# Nanobody design against a Cleopatravirinae tail fiber protein

Target, the tail fiber protein or possibly one domain of it: MISIDQVPVELSKAKGKLDNAKSDLSAFDLNAPVDKVKVFIDCIDGWVLVEHAVLRALLVDEVNKAQAAFDELDELNTLLNNTLNDALKGK

Starting nanobody (VHH): QVQLVESGGGLVQAEGSLRLSCLVSGDSFFLYIKGWYRQAPGKQREFVARIAFLNRTNYADSVRGRFTISKDNSKKTLYLQMGSLQPEDTAVYYCRLEDDGDYWGQGTQVTVSS

The predicted pose of the binder on its target:
Amino acid sequence: MISIDQVPVELSKAKGKLDNAKSDLSAFDLNAPVDKVKVFIDCIDGWVLVEHAVLRALLVDEVNKAQAAFDELDELNTLLNNTLNDALKGK
Amino acid sequence: QVQLVESGGGLVQAEGSLRLSCLVSGDSFFLYIKGWYRQAPGKQREFVARIAFLNRTNYADSVRGRFTISKDNSKKTLYLQMGSLQPEDTAVYYCRLEDDGDYWGQGTQVTVSS
Repeated sequence: MISIDQVPVELSKAKGKLDNAKSDLSAFDLNAPVDKVKVFIDCIDGWVLVEHAVLRALLVDEVNKAQAAFDELDELNTLLNNTLNDALKGK
Repeated sequence: QVQLVESGGGLVQAEGSLRLSCLVSGDSFFLYIKGWYRQAPGKQREFVARIAFLNRTNYADSVRGRFTISKDNSKKTLYLQMGSLQPEDTAVYYCRLEDDGDYWGQGTQVTVSS
């Protein structure tokens, strides 16, 4: 559960996660081998050889999830600010 | 060829903070497993922190909650933010990259005085 006073903090965190996800996808597109890519998977503590397209899809999915989380918090933050502005102007 | 240059070590009082940096030169930064290890005098080198695919991080129990690993793809730099430092954290800290090869920096000394 997120309180109203935590919304700006959580929005800033979501922006950071979104920026990192976009940076990773961009770096992957610039640098990754075209066929198969060797990656370390933390939960199995081991290296796995993965298709370029599969890894790219995972990175795109991470961007999409981070974008959705950011958009939700951004929308909430905007609503809260508009409500405050309306109260100040009309009251 | 990949080269790693650590910086940011030094002498700090207990409960203090330091940020270590590891600048990576070479062709690729993104796909490597990036981590920090440390070696205290008379002890074996031990794992400190790792950042892997999708920014998944892992920490040694002794540093969890006090240290934060991070990276900057554009600067090809790995960071270790160390907070609430204790004399037991005194060690030479090494950055490490894993790929087809295994790359280590030369290390940076961190000394925590009481």

The site spanned helices and strands of the target. The helices presented Asp24 and Glu62 alongside a hydrophobic patch of Phe28, Leu55, Leu58 and Leu59. The strands presented Val37, Val39, Phe40 and Trp47, together with the charged Lys38 and Asp42. All three CDRs of the nanobody made contact, as did its framework residues Lys71 and Asn73. Numbering runs sequentially along each chain and follows no antibody scheme.

All structures and outcomes here came from computational prediction, with no experimental check. Each mutant was built on the current lead, initially the starting nanobody, and compared with it.

## The strand face and the edge of CDR1

The first mutant, R50D, replaced a CDR2 arginine that lay against target Phe40 and formed a salt bridge with target Asp42. With this mutation, binding was predicted to be poorer, and it was dropped. The mutant could not be placed on the target with confidence. Reversing the charge probably turned an attraction to Asp42 into a repulsion.

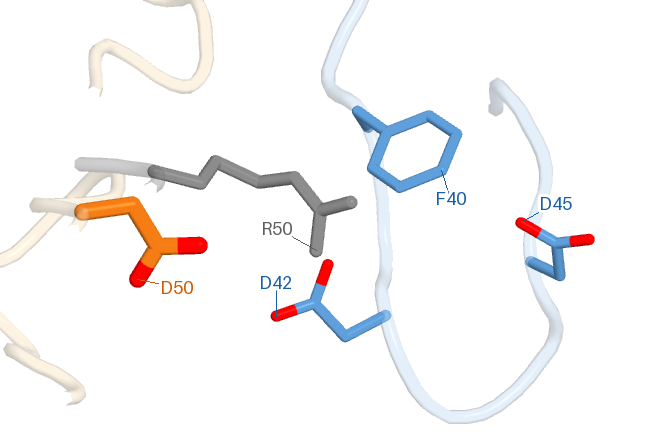
R50D near target Phe40, Asp42 and Asp45, with the old side chain in gray, the new one in orange and target residues in blue. In every panel, a dashed line is a polar contact in that particular model; the description keeps to bonds found in a majority of the models.

S28N changed a CDR1 serine that only grazed Asn31 in a target loop. Computationally, the mutant bound comparably to the current lead and was not kept. The asparagine made the same glancing contact, suggesting that little depended on this position.

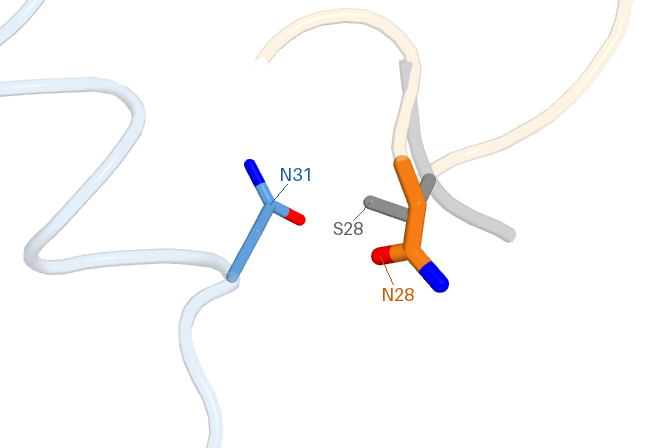
S28N beside target Asn31.

In CDR3, E98I replaced a glutamate that rested against target Trp47. Per the model, binding moved neither up nor down, so Glu98 stayed. Isoleucine also lay against the tryptophan, and that contact apparently needed no charge and gained nothing from a greasier side chain.

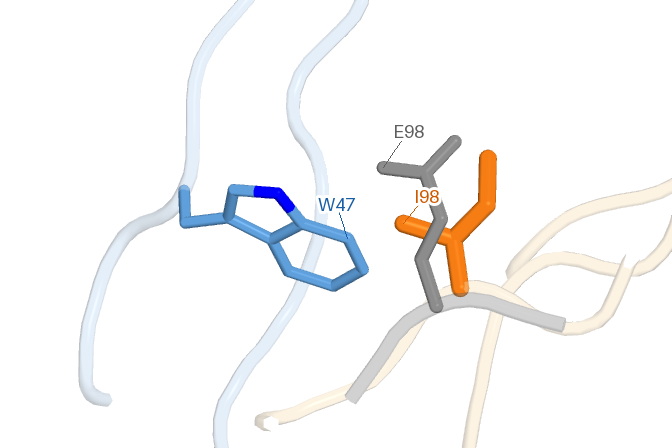
E98I beside target Trp47.

S28R put a long, positive side chain in place of the serine that brushed target Asn31. This mutant was expected to bind about as strongly as the current lead and was set aside. The arginine merely skimmed target Pro33. Like the asparagine, it seemed too peripheral to matter.

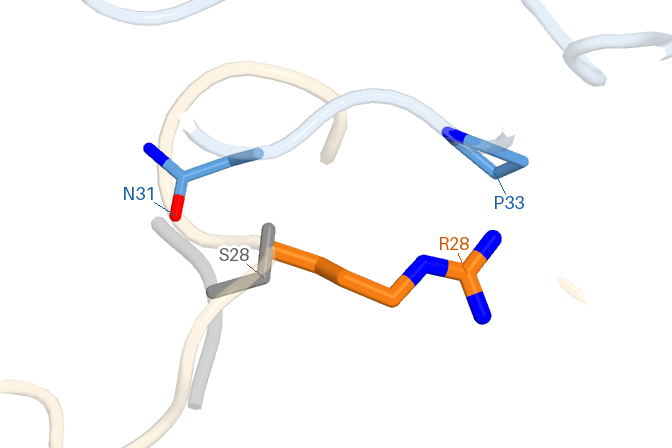
S28R with target Asn31 and Pro33.

A52K lengthened a CDR2 alanine that had only slight contact with target Phe40. The mutant's predicted affinity was higher, and it became the current lead. Lys52 reached target Asp42 and formed a salt bridge, the likely source of the gain. Elsewhere, binder Asn73 settled against target Ala27 and binder Asp100 against target Lys38, while binder Asp99 took over from Glu98 at target Trp47.

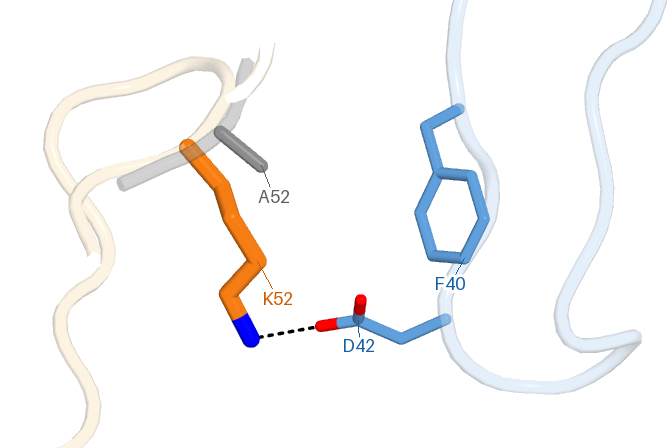
A52K with target Phe40 and Asp42.

## The helix face and the neighbouring loop

L54N altered a CDR2 leucine that lay against target Leu59 and Glu62. In the model, the mutant engaged the target far less tightly than the current lead, and it was discarded. No reliable binding arrangement emerged. Asparagine is close to leucine in size but polar, so the likely cost was the loss of hydrophobic cover over Leu59 and the carbon chain of Glu62.

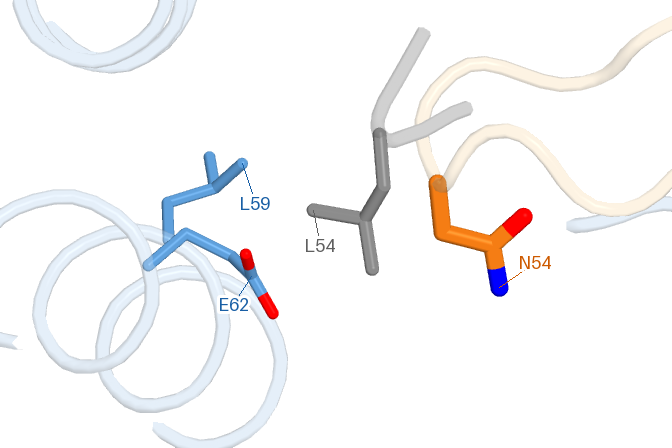
L54N with target Leu59 and Glu62.

Next along CDR2, N55T replaced an asparagine that hydrogen-bonded to target Asp24. Binding with this mutation was predicted to be poorer, so Asn55 stayed. The mutant's position on the target was uncertain. A short, branched side chain with a hydroxyl may have been a poor substitute for the amide.

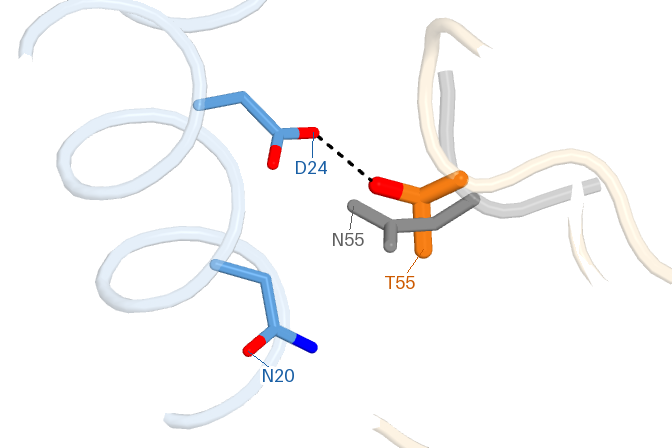
N55T with target Asn20 and Asp24.

L31Q made a polar residue of the CDR1 leucine that sat against target Val37. Computationally, the mutant bound comparably to the current lead and was not adopted. Gln31 only brushed target Trp47, and binder Phe30 lost its contacts with target Asp24 and Leu59. The contacts did not explain why these losses cost so little.

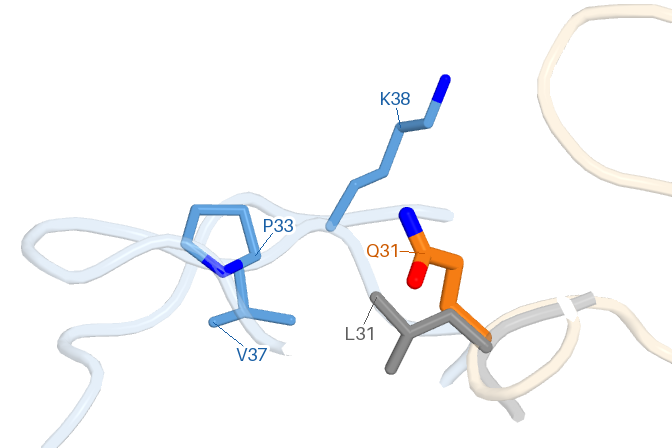
L31Q with target Pro33, Val37 and Lys38.

D27G removed a CDR1 side chain that had marginal contact with target Asn31. Per the model, binding stayed about level, and Asp27 was retained. The glycine had no consistent contact with the target. Along with the mutations at binder position 28, this suggested that the start of CDR1 contributed little.

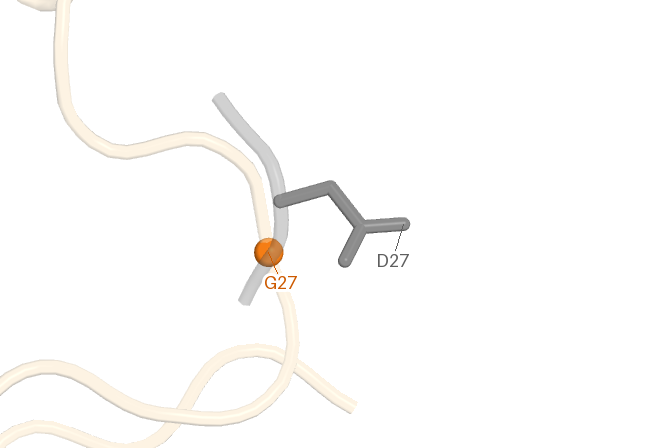
D27G, with the old binder laid onto the new pose and no target residue close enough to be drawn.

## Lys38, Phe40 and Asp42 on the target strands

D100E lengthened the CDR3 aspartate that lay against target Lys38 and formed a salt bridge with it. The mutant was expected to bind about as strongly as the current lead and was not carried forward. Glutamate kept both interactions, although binder Asp99 lost touch with target Trp47. The flexible lysine could presumably accommodate either acid.

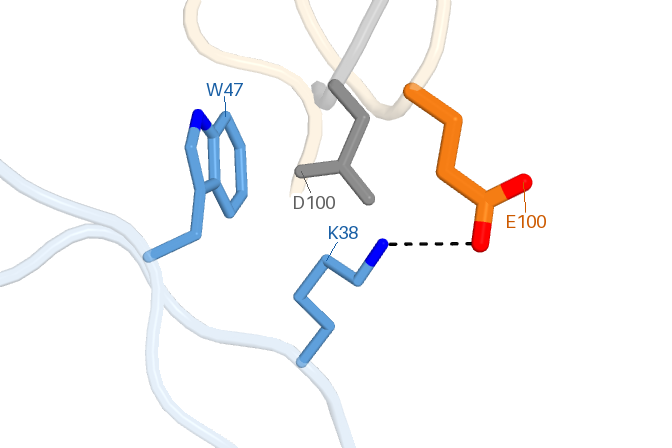
D100E with target Lys38 and Trp47.

K52D reversed the charge of the CDR2 lysine paired with target Asp42. Predicted affinity was lower than that of the current lead, so Lys52 stayed. The model found no dependable placement for the mutant. With lysine ahead of both alanine and aspartate, the position appeared to favor a positive charge within reach of Asp42.

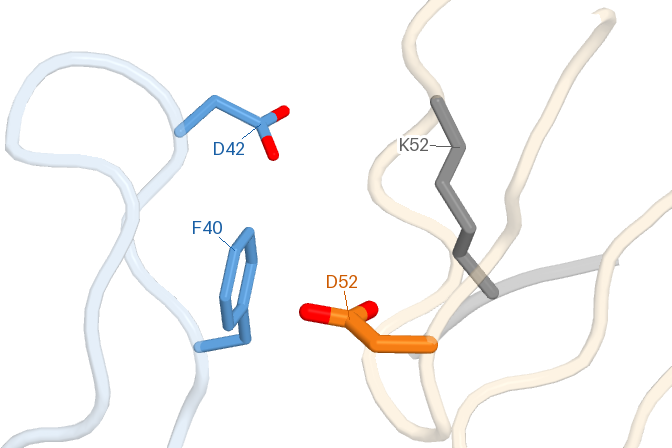
K52D with target Phe40 and Asp42.

I33V trimmed one carbon from the CDR1 isoleucine that sat against target Phe40 and Trp47. The mutant was modelled as engaging the target about as tightly as the current lead, and it was not kept. Valine still touched both aromatic rings, while binder Asp99 lost its contact with Trp47. Either branched hydrophobic residue seemed adequate.

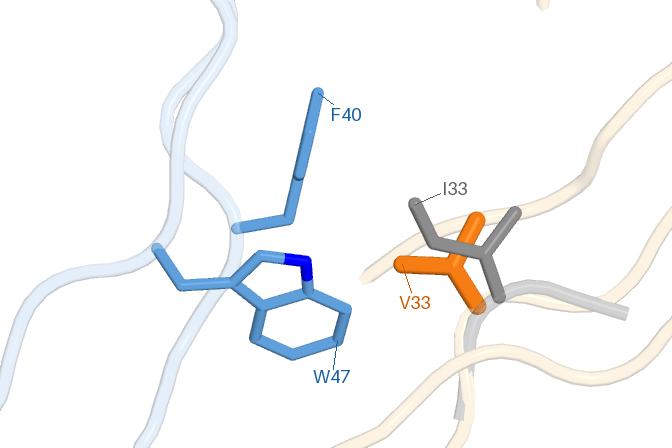
I33V with target Phe40 and Trp47.

## Around target Asp24

N55Q extended the CDR2 amide that hydrogen-bonded to target Asp24. With this mutation, binding was predicted to be comparable, and the current lead was unchanged. Gln55 kept the bond to Asp24, added another to the backbone of target Asn20 and lay against both residues. Retaining the amide probably preserved the interaction, while the extra contacts may have been offset by the cost of ordering a longer side chain.

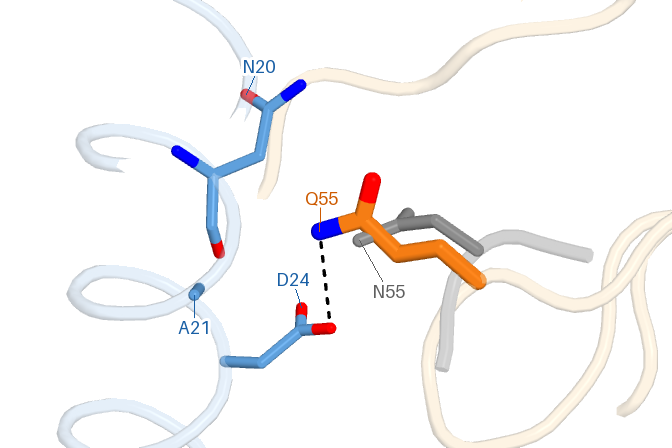
N55Q with target Asn20, Ala21 and Asp24.

F30L replaced the CDR1 phenylalanine that touched target Asp24, Ala27, Phe28 and Leu59. Computationally, the mutant bound far more favorably than the current lead and took its place. Leu30 touched only Asp24 and Phe28. Meanwhile, binder Arg56 gained a salt bridge with target Glu62, though it also came near the like-charged target Lys65. The smaller side chain may have let the nanobody seat itself better on the helices, since its own contacts did not account for the gain.

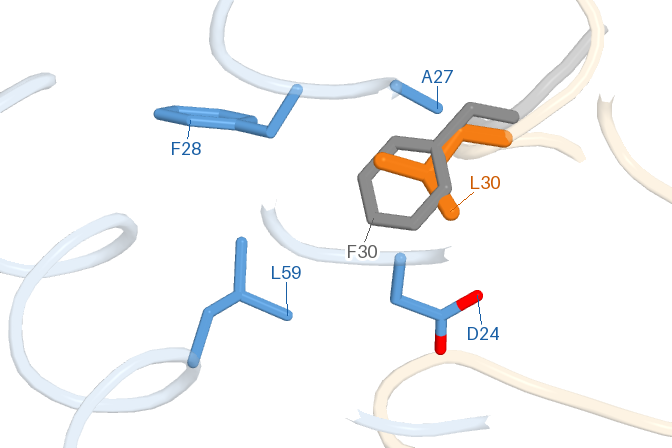
F30L with target Asp24, Ala27, Phe28 and Leu59.

N55S shortened the CDR2 asparagine, still hydrogen-bonded to target Asp24. Per the model, binding moved downward, and the mutation was dropped. Serine bonded to both Asn20 and Asp24 of the target, so the contacts alone did not explain the decline. Both hydroxyl residues tried here fell short while glutamine held level, which pointed to a preference for an amide.

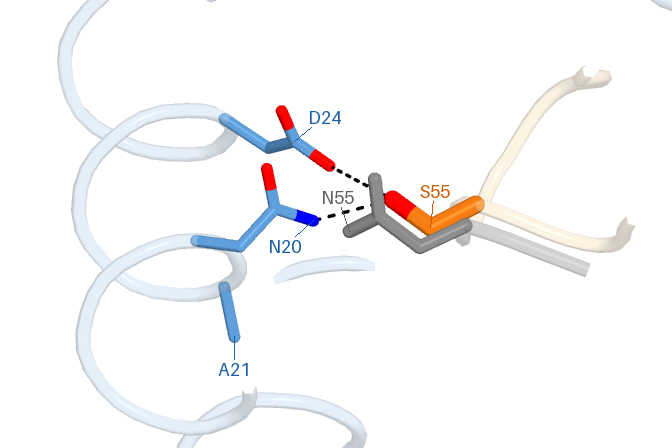
N55S with target Asn20, Ala21 and Asp24.

## CDR3 and the hydrophobic patch

D99Y put an aromatic ring in place of the CDR3 aspartate that rested against target Trp47. The mutant was expected to bind more strongly, and it became the current lead. Tyr99 lay against target Lys38 and Trp47 and hydrogen-bonded with Lys38 through backbone atoms. Binder Leu31 also gained contact with target Val39, while binder Asp100 lost its contact and salt bridge with Lys38. A ring probably suited the tryptophan and the lysine's carbon chain well enough that, with the backbone bonding, it outweighed the lost charge pair.

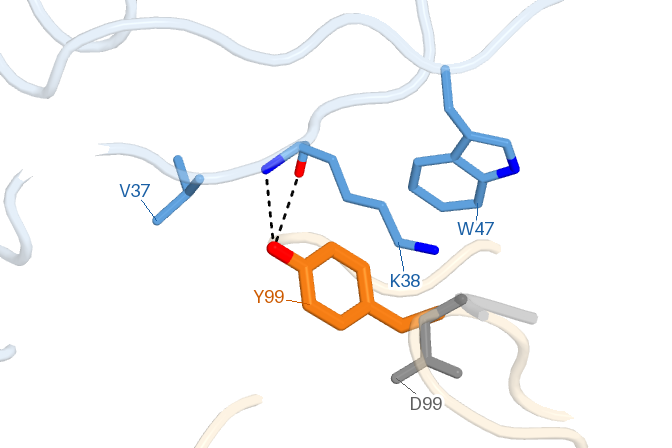
D99Y with target Val37, Lys38 and Trp47.

F53L shrank the CDR2 phenylalanine nestled among target Val39, Ile41, Leu55, Leu58 and Leu59. Predicted affinity was lower than that of the current lead, so Phe53 stayed. Leucine no longer reached Ile41 or Leu58. Binder Leu31 also lost target Val39 and Leu55, and binder Lys52 lost target Phe40, although binder Leu30 picked up target Ala27. This pocket between strand and helix seemed to need the bulk of the ring.

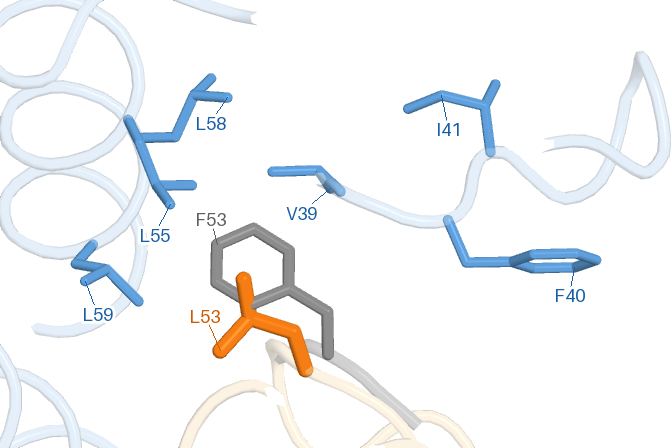
F53L with target Val39, Phe40, Ile41, Leu55, Leu58 and Leu59.

## The interface as a whole

The best design carried F30L, A52K and D99Y. It was predicted to bind far better than the starting nanobody, with moderate confidence in the modelled interface.

Final nanobody: QVQLVESGGGLVQAEGSLRLSCLVSGDSFLLYIKGWYRQAPGKQREFVARIKFLNRTNYADSVRGRFTISKDNSKKTLYLQMGSLQPEDTAVYYCRLEYDGDYWGQGTQVTVSS

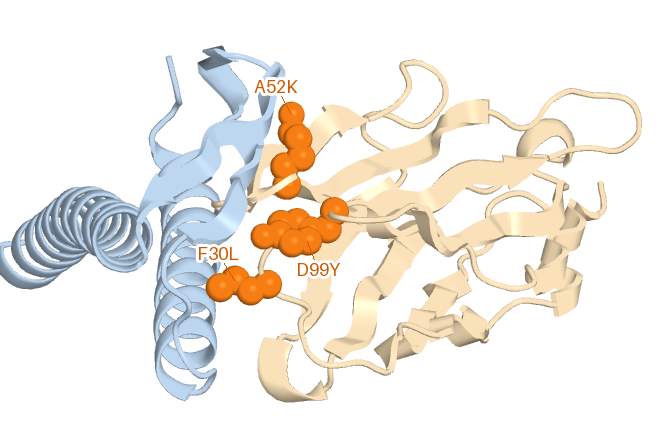
The final complex, with the target in pale blue, the binder in pale orange and the side chains that differ from the start as orange spheres.

The predictions favored a hydrophobic core with side chains sized to each spot. On the binder, that meant phenylalanine at 53 to fill the pocket between strand and helix, leucine at 54 over target Leu59, and the smaller leucine over phenylalanine at 30, against target Phe28. Tyrosine at 99 suited target Lys38 and Trp47, and either isoleucine or valine at 33 served for target Phe40 and Trp47.

Around that core, the predictions favored positive or amide partners for the target's acids. Binder Lys52 paired with target Asp42, and an amide at binder position 55 suited target Asp24. Binder Lys71 and Asn73 also met Asp24, and binder Arg56 met Glu62, though these three were never mutated. Binder positions 27, 28, 31, 98 and 100 tolerated the changes tried without benefiting from them. The predictions argued against aspartate at binder positions 50 or 52, a polar replacement for Leu54, a short hydroxyl side chain at 55, and a smaller residue in place of Phe53.